Nanobody substitutions against glycine cleavage system H protein

The target is glycine cleavage system H protein, the lipoyl-bearing carrier that shuttles intermediates during glycine breakdown. The site lies mainly near its C-terminus, on helical segments and the loop between them. Every structure here is computed, and every statement about binding is inferred from those structures rather than measured.

Target sequence: MASIARCLRSARPAVAPILPRPAPALATARFGAIRRFSATAQNPIKRYTKYHEWIDISADKKTGVIGISEYAAEALGDVVYVELPEVGKAVQQGDTVGAVESVKSAADINSPVSCKVTHVNQLLEEAPGTINKVPEDDSHGGGWVAKVEVDEQGIKDLDSLMDAEAYKAFTATEEH

Starting nanobody: EVQLVESGGGLVQAGGSLRLSCVASGIFYEDSVFAWYRQPPGNERDWVATISLKKAVLADSVKGRFTVSRDNAKNTLYLQMNSLEPEDTATYYCWDIFRTIWGQGTLVTVSS

Folding the sequences together gives this model.
Amino acid sequence: MASIARCLRSARPAVAPILPRPAPALATARFGAIRRFSATAQNPIKRYTKYHEWIDISADKKTGVIGISEYAAEALGDVVYVELPEVGKAVQQGDTVGAVESVKSAADINSPVSCKVTHVNQLLEEAPGTINKVPEDDSHGGGWVAKVEVDEQGIKDLDSLMDAEAYKAFTATEEH
Amino acid sequence: EVQLVESGGGLVQAGGSLRLSCVASGIFYEDSVFAWYRQPPGNERDWVATISLKKAVLADSVKGRFTVSRDNAKNTLYLQMNSLEPEDTATYYCWDIFRTIWGQGTLVTVSS
């Protein structure tokens, strides 16, 4: 039972290790492409917590995918174990749904919103390092952690989360 | 219970300046991170600036024209807006990221 790893994170809620800020890939990638013909109103809605989780929510806001950010994955270093969430578990915003352990440290994965876990990424049991390689990829073979059903409170919870641009600024204010 | 109250909005001609204030009631966490957002009429909220104790970051669209500061002794955040353009017309909100609290907003209208 690796219970001790979960205590390492509780001392300070807003601890961000020193990380080199990657090139502004999110902003650059979005504006580097010509988007005149992109008429899709149902763009992915991606939100980030102050504890470095993300949720990518469906256009109808009924479902979502949860993982940890690239910033967090770099801070953790080589991930060696993932405690996957329990399918069927209902949680509130901020409740722990799982954990990530690396060679250097461990961190809880907290739910970004009120929701119910429907699927977990079983690839991470055999290949936890996928989180380091593609932490924000919510497709098959990506480093996502769980899929969820978002409830009405969870839709309201989105207002307390950062979009990608705000999250990048947030991590930049924590570097030094 | 913490509340954020914005003020200083109003009508201004293009090229003018305004300073917005956001006063926090209750405990003002010095290590908290605060943001300014704006919501143009009929549009979604846009991020404007973020400030911690150590550093401030502004959106590219306002960089060079806006500055953000904080006075912890007065529990107040400021957004200094210079060289205002009609596109800056919006309701401006402050946000305490760590407490996840929004203010009620203050309307800024920039006339051409």

Residues are numbered sequentially along each chain, with no antibody numbering scheme. Target residues are marked as such, and all others belong to the nanobody. Each mutant is built from, and compared with, the working design, meaning the best one so far.

The first mutant has serine in place of Thr50, threonine in place of Ser52 and leucine in place of Phe98. In CDR2, Thr50 grazes target Ala169 and Thr173, and Ser52 hydrogen-bonds to the latter's backbone. In CDR3, Phe98 rests on target Lys50 and Phe170, with a backbone hydrogen bond to the lysine. The mutant comes out far behind in the prediction. It has no reliable placement on the target, and no single substitution can be blamed.

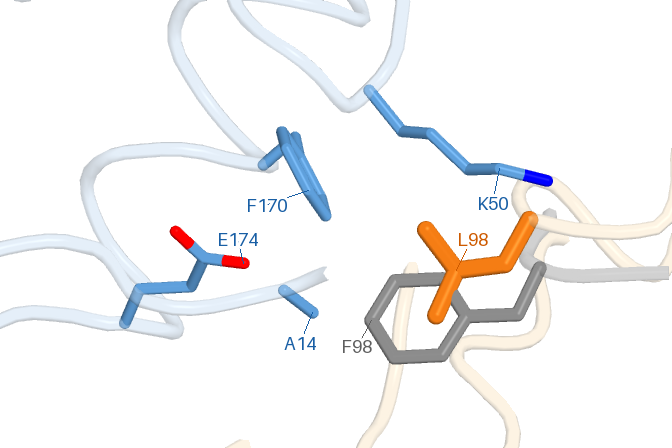
Leucine in place of Phe98, laid onto the earlier pose near target Lys50 and Phe170, with the old side chain gray, the new one orange and target residues blue. Dashes in these pictures mark polar contacts in a single prediction; some don't hold up in repeat predictions, and the text doesn't count them.

Aspartate in place of Phe98, alone, removes the same ring from target Lys50 and Phe170. This is expected to enhance affinity, and the mutant becomes the working design. The pose shifts and the ring's contacts disappear, but the backbone hydrogen bond survives. A carboxylate may suit the lysine's neighborhood, although no salt bridge appears.

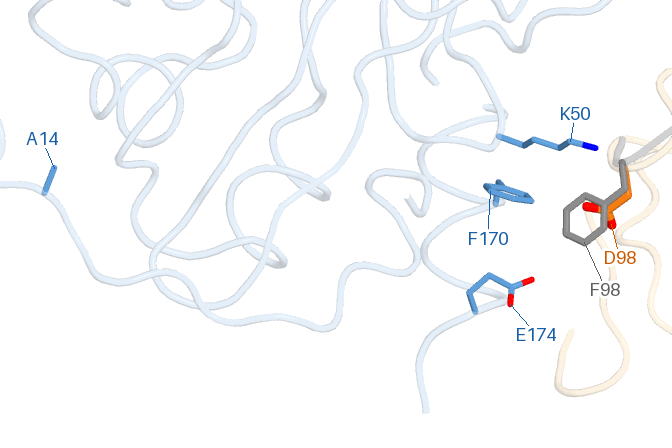
Aspartate in place of Phe98, with target Lys50, Phe170 and Glu174.

Next come tyrosine in place of both Val33 and Ser52, threonine in place of Lys55 and leucine in place of Trp95. Val33, in CDR1, touches target Phe170; Ser52 and Lys55 bond to the backbone of target Thr173 and Ala172, respectively; Trp95, in CDR3, covers target Ser160, Leu161 and Met162. The modelled interaction gets much weaker, with no dependable pose. Crowding by the tyrosines and loss of the broad indole are both plausible causes.

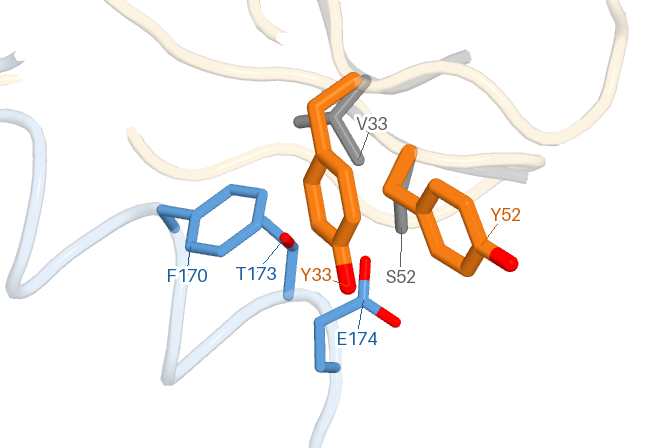
Tyrosines in place of Val33 and Ser52, laid onto the earlier pose near target Phe170, Thr173 and Glu174.

Glycine in place of Ser52 deletes a side chain that touches target Thr173 and bonds to its backbone. The prediction is essentially unchanged, and serine stays. Glycine only brushes the threonine, which suggests that serine's hydrogen bond contributes little.

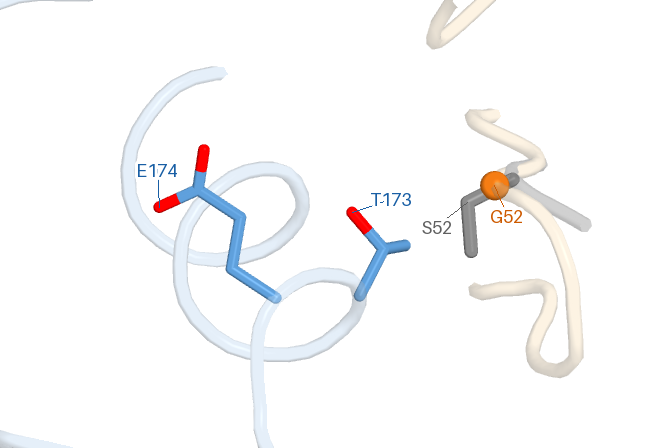
Glycine in place of Ser52, with target Thr173 and Glu174.

Another mutant combines isoleucine in place of Val33, glycine in place of Thr50, aspartate in place of Ser52 and arginine in place of Lys54. The old residues touch target Phe170, Ala169, Thr173 and His176, respectively. A large reduction in affinity is expected, and no trustworthy complex forms. Aspartate may be repelled by backbone carbonyls and target Glu174, but its effect is not isolated.

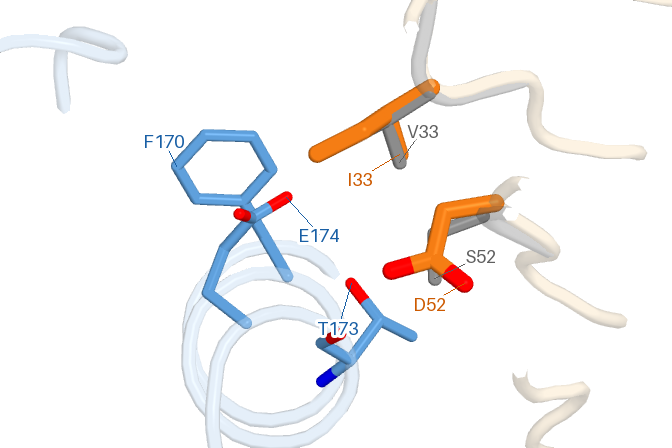
Isoleucine in place of Val33 and aspartate in place of Ser52, laid onto the earlier pose near target Phe170, Thr173 and Glu174.

Tryptophan in place of Ile97 enlarges a CDR3 side chain that sits against target Met162 and Phe170. In the prediction it falls far behind, without a credible pose. The patch is hydrophobic, but the space probably cannot take an indole.

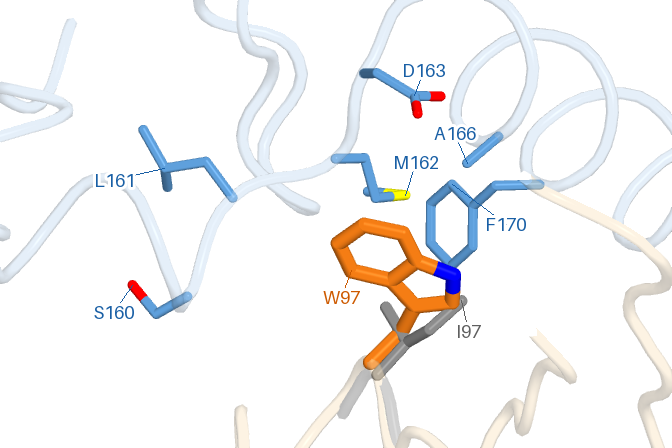
Tryptophan in place of Ile97, laid onto the earlier pose near target Met162, Ala166 and Phe170.

Threonine in place of Val57 swaps a methyl for a hydroxyl where CDR2 meets target Ala169. The modelled interaction becomes much weaker. Thr57 hardly reaches the alanine, and the hydrogen bonds from Ser52 and Lys55 vanish. Since the shapes are similar, a nonpolar contact here seems to help seat the whole loop.

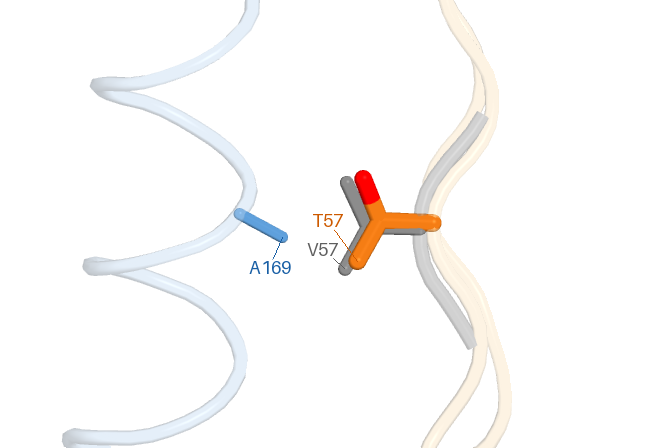
Threonine in place of Val57 beside target Ala169, with the old binder laid onto the new pose.

Alanine in place of Val33 trims the side chain facing target Phe170. This is expected to reduce affinity. Alanine still reaches the ring, but presumably covers less of it.

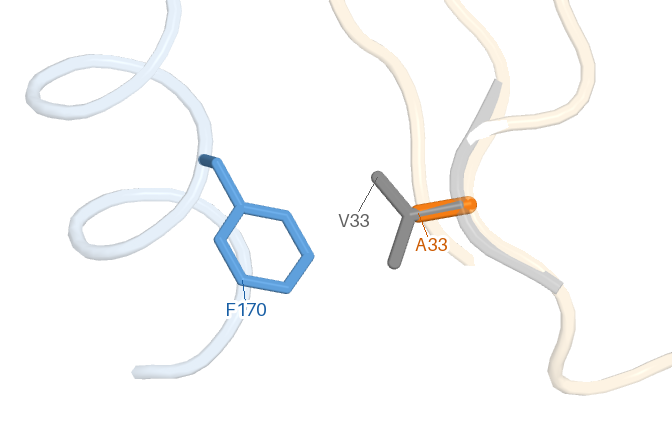
Alanine in place of Val33 beside target Phe170, with the old binder laid onto the new pose.

Alanine in place of Val33 then returns with asparagine in place of Lys54, proline in place of Ile97 and glycine in place of Thr100. Val33 and Ile97 share target Phe170, Ile97 also meets target Met162, and Lys54 and Thr100 touch target His176 and Ser160, respectively. The combination lands far behind in the prediction and finds no convincing placement. Thinning two contacts with the same ring is a possible cause.

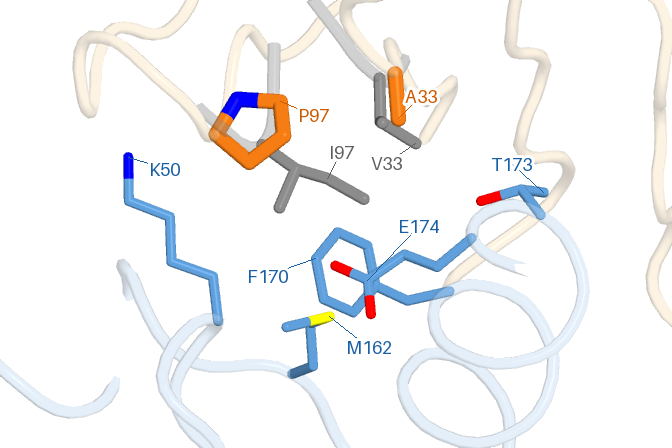
Proline in place of Ile97 and alanine in place of Val33, with target Met162 and Phe170.

The following mutant has proline in place of Phe28, arginine in place of Ser52, aspartate in place of Leu53 and glycine in place of Thr100. Phe28 and Leu53 have no lasting target contact, Ser52 bonds to target Thr173, and Thr100 touches target Ser160. The modelled interaction gets stronger, and all four are carried forward. Arg52 hydrogen-bonds to target Thr173 and to the backbone of both that residue and target Phe170, and lies against target Glu174. Framework Tyr37 gains a hydrogen bond to target Asp163, while Gly100 only skims the serine and Pro28 and Asp53 stay clear. Arginine's reach and multiple donors make it a likely contributor, though this mutant cannot apportion credit.

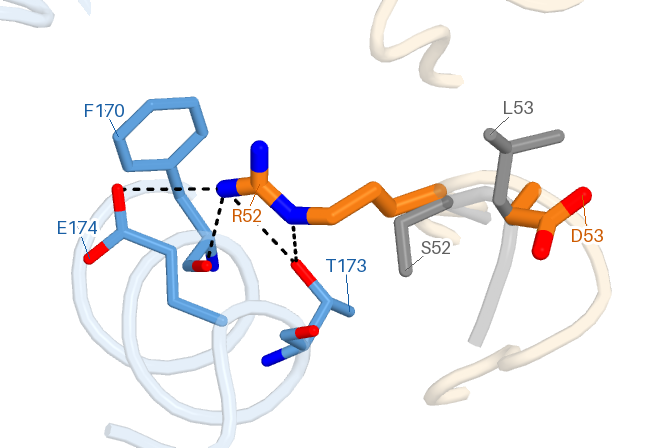
Arginine in place of Ser52 and aspartate in place of Leu53, near target Phe170, Thr173 and Glu174, with the old binder laid onto the new pose.

Serine in place of Arg52 is now paired with alanine in place of Thr50 and valine in place of Ile97. These alter, respectively, the new hydrogen-bond network, light contacts along the target helix, and the contact with target Met162 and Phe170. Expected affinity drops sharply, and the pose becomes unreliable. All three side chains shrink, perhaps leaving too little to hold the helix.

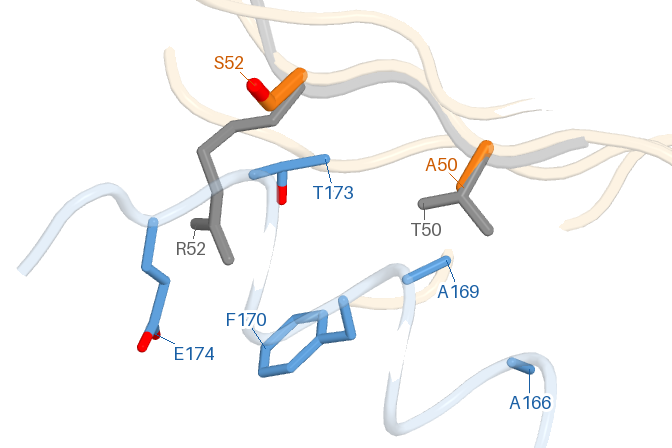
Serine in place of Arg52 and alanine in place of Thr50, laid onto the earlier pose near target Ala169, Phe170 and Thr173.

A related mutant puts serine in place of Arg52, tyrosine in place of Val33 and valine in place of Thr50. Again the arginine's bonds are involved, along with Val33's contact on target Phe170 and Thr50's light touch on the helix. It comes out far behind in the prediction. Tyr33 meets target Phe170 and Glu174, Val50 meets target Ala169 and Thr173, and Arg45 gains a salt bridge to target Asp159. Ser52 scarcely touches the threonine, and the added contacts apparently do not compensate.

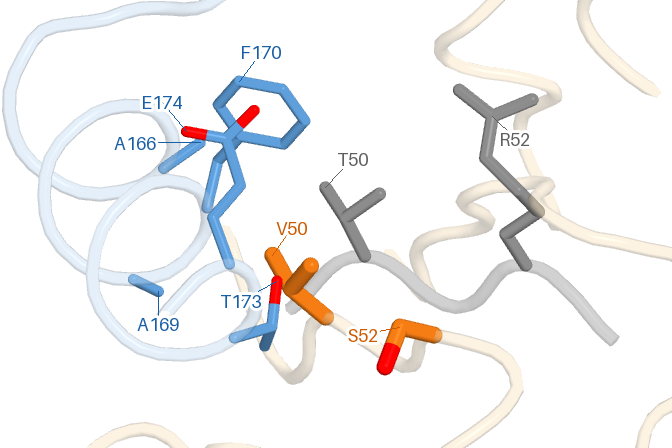
Valine in place of Thr50 and serine in place of Arg52, with target Ala169, Phe170 and Thr173.

Phenylalanine in place of Tyr29 and glutamate in place of Asp31, in CDR1, accompany threonine in place of Arg99, in CDR3. None of the old residues touches the target consistently. The set is expected to enhance affinity and joins the working design. The new residues also stay clear, although Arg52 now rests against target Phe170 as well. The contacts do not really explain the gain, which may be indirect.

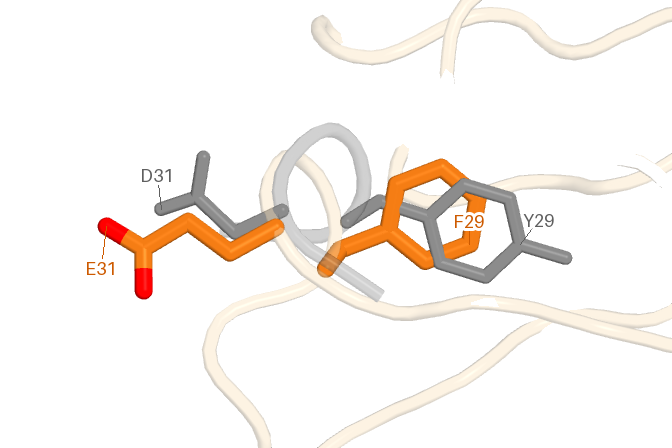
Phenylalanine in place of Tyr29 and glutamate in place of Asp31, with no target residue close enough to draw.

Asparagine in place of Ile97 brings an amide to target Met162 and Phe170. The modelled interaction weakens. Asn97 touches both, but Tyr37 loses its hydrogen bond, Arg52 stops resting on target Phe170, and Trp95 leaves target Leu161. A polar group probably fits this greasy patch poorly and unsettles its neighbors.

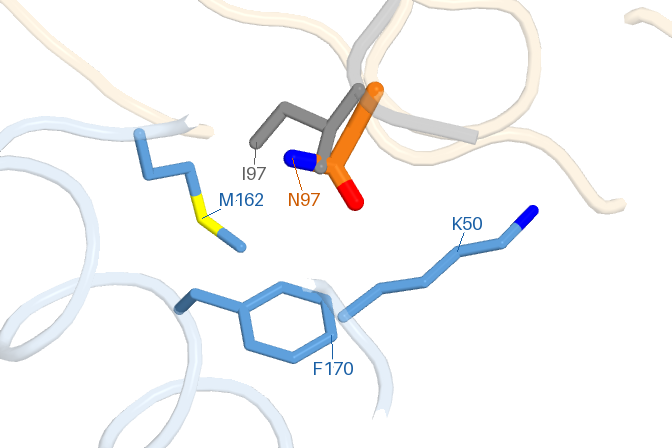
Asparagine in place of Ile97, with target Lys50, Met162 and Phe170.

A broader mutant has histidine in place of Arg52, phenylalanine in place of Val57, glutamine in place of Trp95 and proline in place of Gly100. Arg52 and Val57 hold the target helix, Trp95 covers the target loop, and Gly100 brushes target Asp159 and Ser160. The prediction puts it far behind. His52 only rests on target Thr173, Gln95 has no stable contact, and Val33's contact and the hydrogen bonds of Tyr37 and Lys55 go. Phe57 spreads along the helix, Pro100 meets target Ser160 and the Arg45 salt bridge appears, apparently too little to offset those losses.

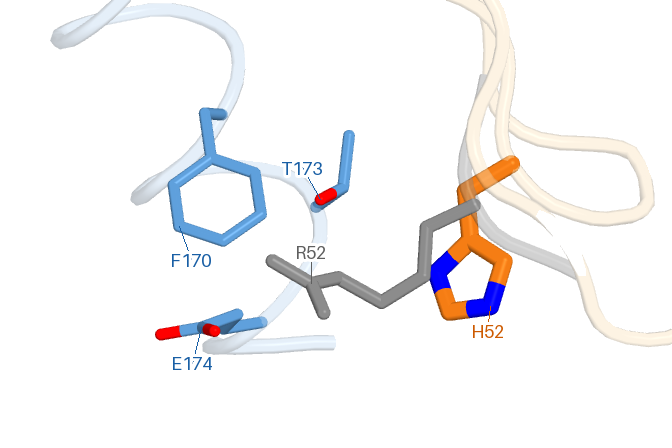
Histidine in place of Arg52, with target Phe170, Thr173 and Glu174.

Phenylalanine in place of Arg52, alone, changes the side chain bonded to target Phe170 and Thr173. It is expected to reduce affinity greatly. The ring touches only the threonine and cannot donate hydrogen bonds, so bulk seems no substitute for them. The Arg45 salt bridge appears here too.

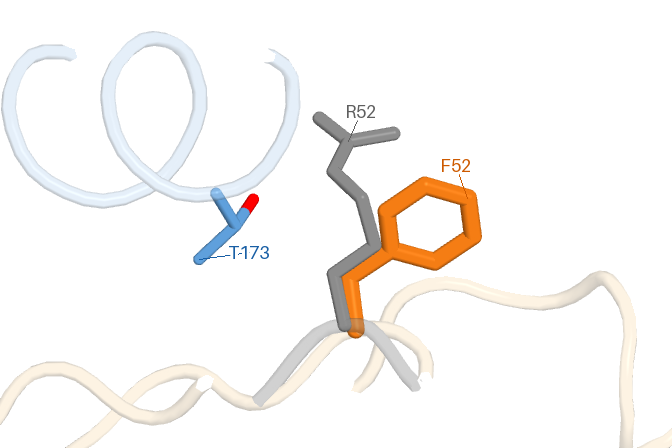
Phenylalanine in place of Arg52 beside target Thr173, with the old binder laid onto the new pose.

Lysine in place of Arg52 comes with arginine in place of Glu30 and asparagine in place of both Ser32 and Asp53. Of the old residues, only Arg52 steadily engages the target, from Phe170 to Glu174. This mutant comes out behind in the prediction. Lys52 touches target Thr173 without hydrogen bonds, and the others stay clear. Positive charge alone may be insufficient, though the accompanying substitutions cloud that inference.

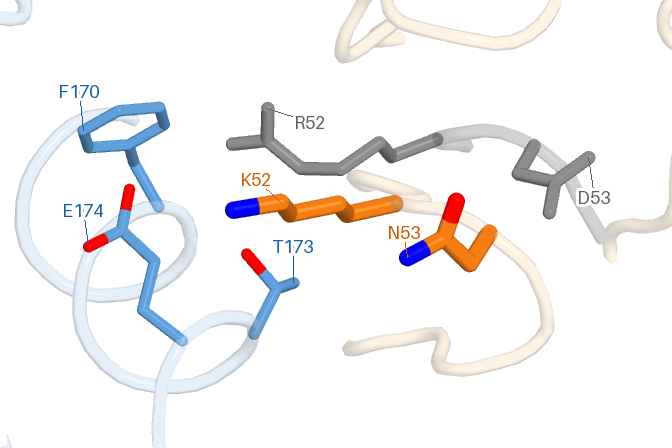
Lysine in place of Arg52 and asparagine in place of Asp53, with target Phe170, Thr173 and Glu174.

Asparagine in place of Arg52 offers a shorter donor where arginine bonds to target Phe170 and Thr173. The modelled interaction gets weaker, though less so than with phenylalanine. Asn52 keeps contact with the threonine and a bond to its backbone, but appears too short to reproduce the full network.

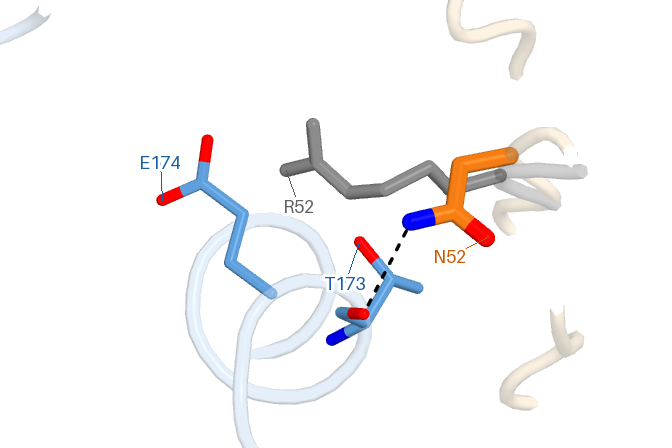
Asparagine in place of Arg52 near target Thr173 and Glu174, with the old binder laid onto the new pose.

The best design overall carries Pro28, Phe29, Glu31, Arg52, Asp53, Asp98, Thr99 and Gly100. It comes out far ahead of the start in the prediction, with a confidently modelled interface.

Final nanobody: EVQLVESGGGLVQAGGSLRLSCVASGIPFEESVFAWYRQPPGNERDWVATIRDKKAVLADSVKGRFTVSRDNAKNTLYLQMNSLEPEDTATYYCWDIDTGIWGQGTLVTVSS

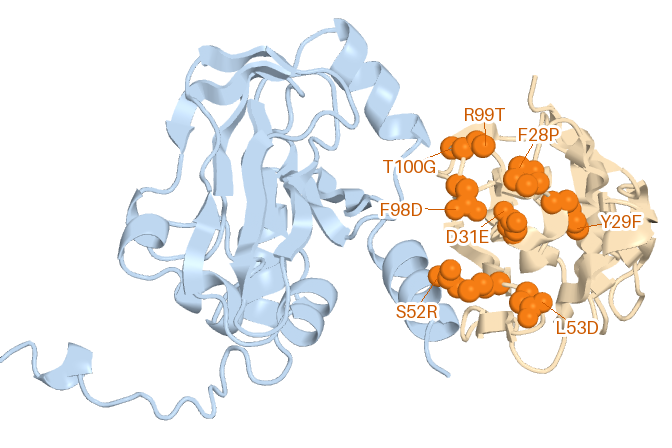
The whole final complex, with the target pale blue, the binder pale orange and side chains that differ from the start as orange spheres.

Against this target, the predictions favor medium-sized aliphatic side chains at the hydrophobic center: Val33 and Ile97 on target Phe170, Ile97 also on target Met162, and Val57 on target Ala169. They favor arginine at position 52, a long donor able to reach both target Phe170's backbone and target Thr173, and aspartate over phenylalanine at 98, near target Lys50. The favored design also keeps Trp95 on the target loop, Trp47, Thr50 and Lys55 along the target helix, and hydrogen bonds from Tyr37 and Trp102 to target Asp163 and Asp159, although none of these is tested alone. The predictions argue against shrinking position 33, a polar side chain at 57 or 97, an indole at 97, and giving up Arg52. A new contact such as the Arg45 salt bridge, seen only in mutants predicted to be much weaker, is no reason to sacrifice these central ones.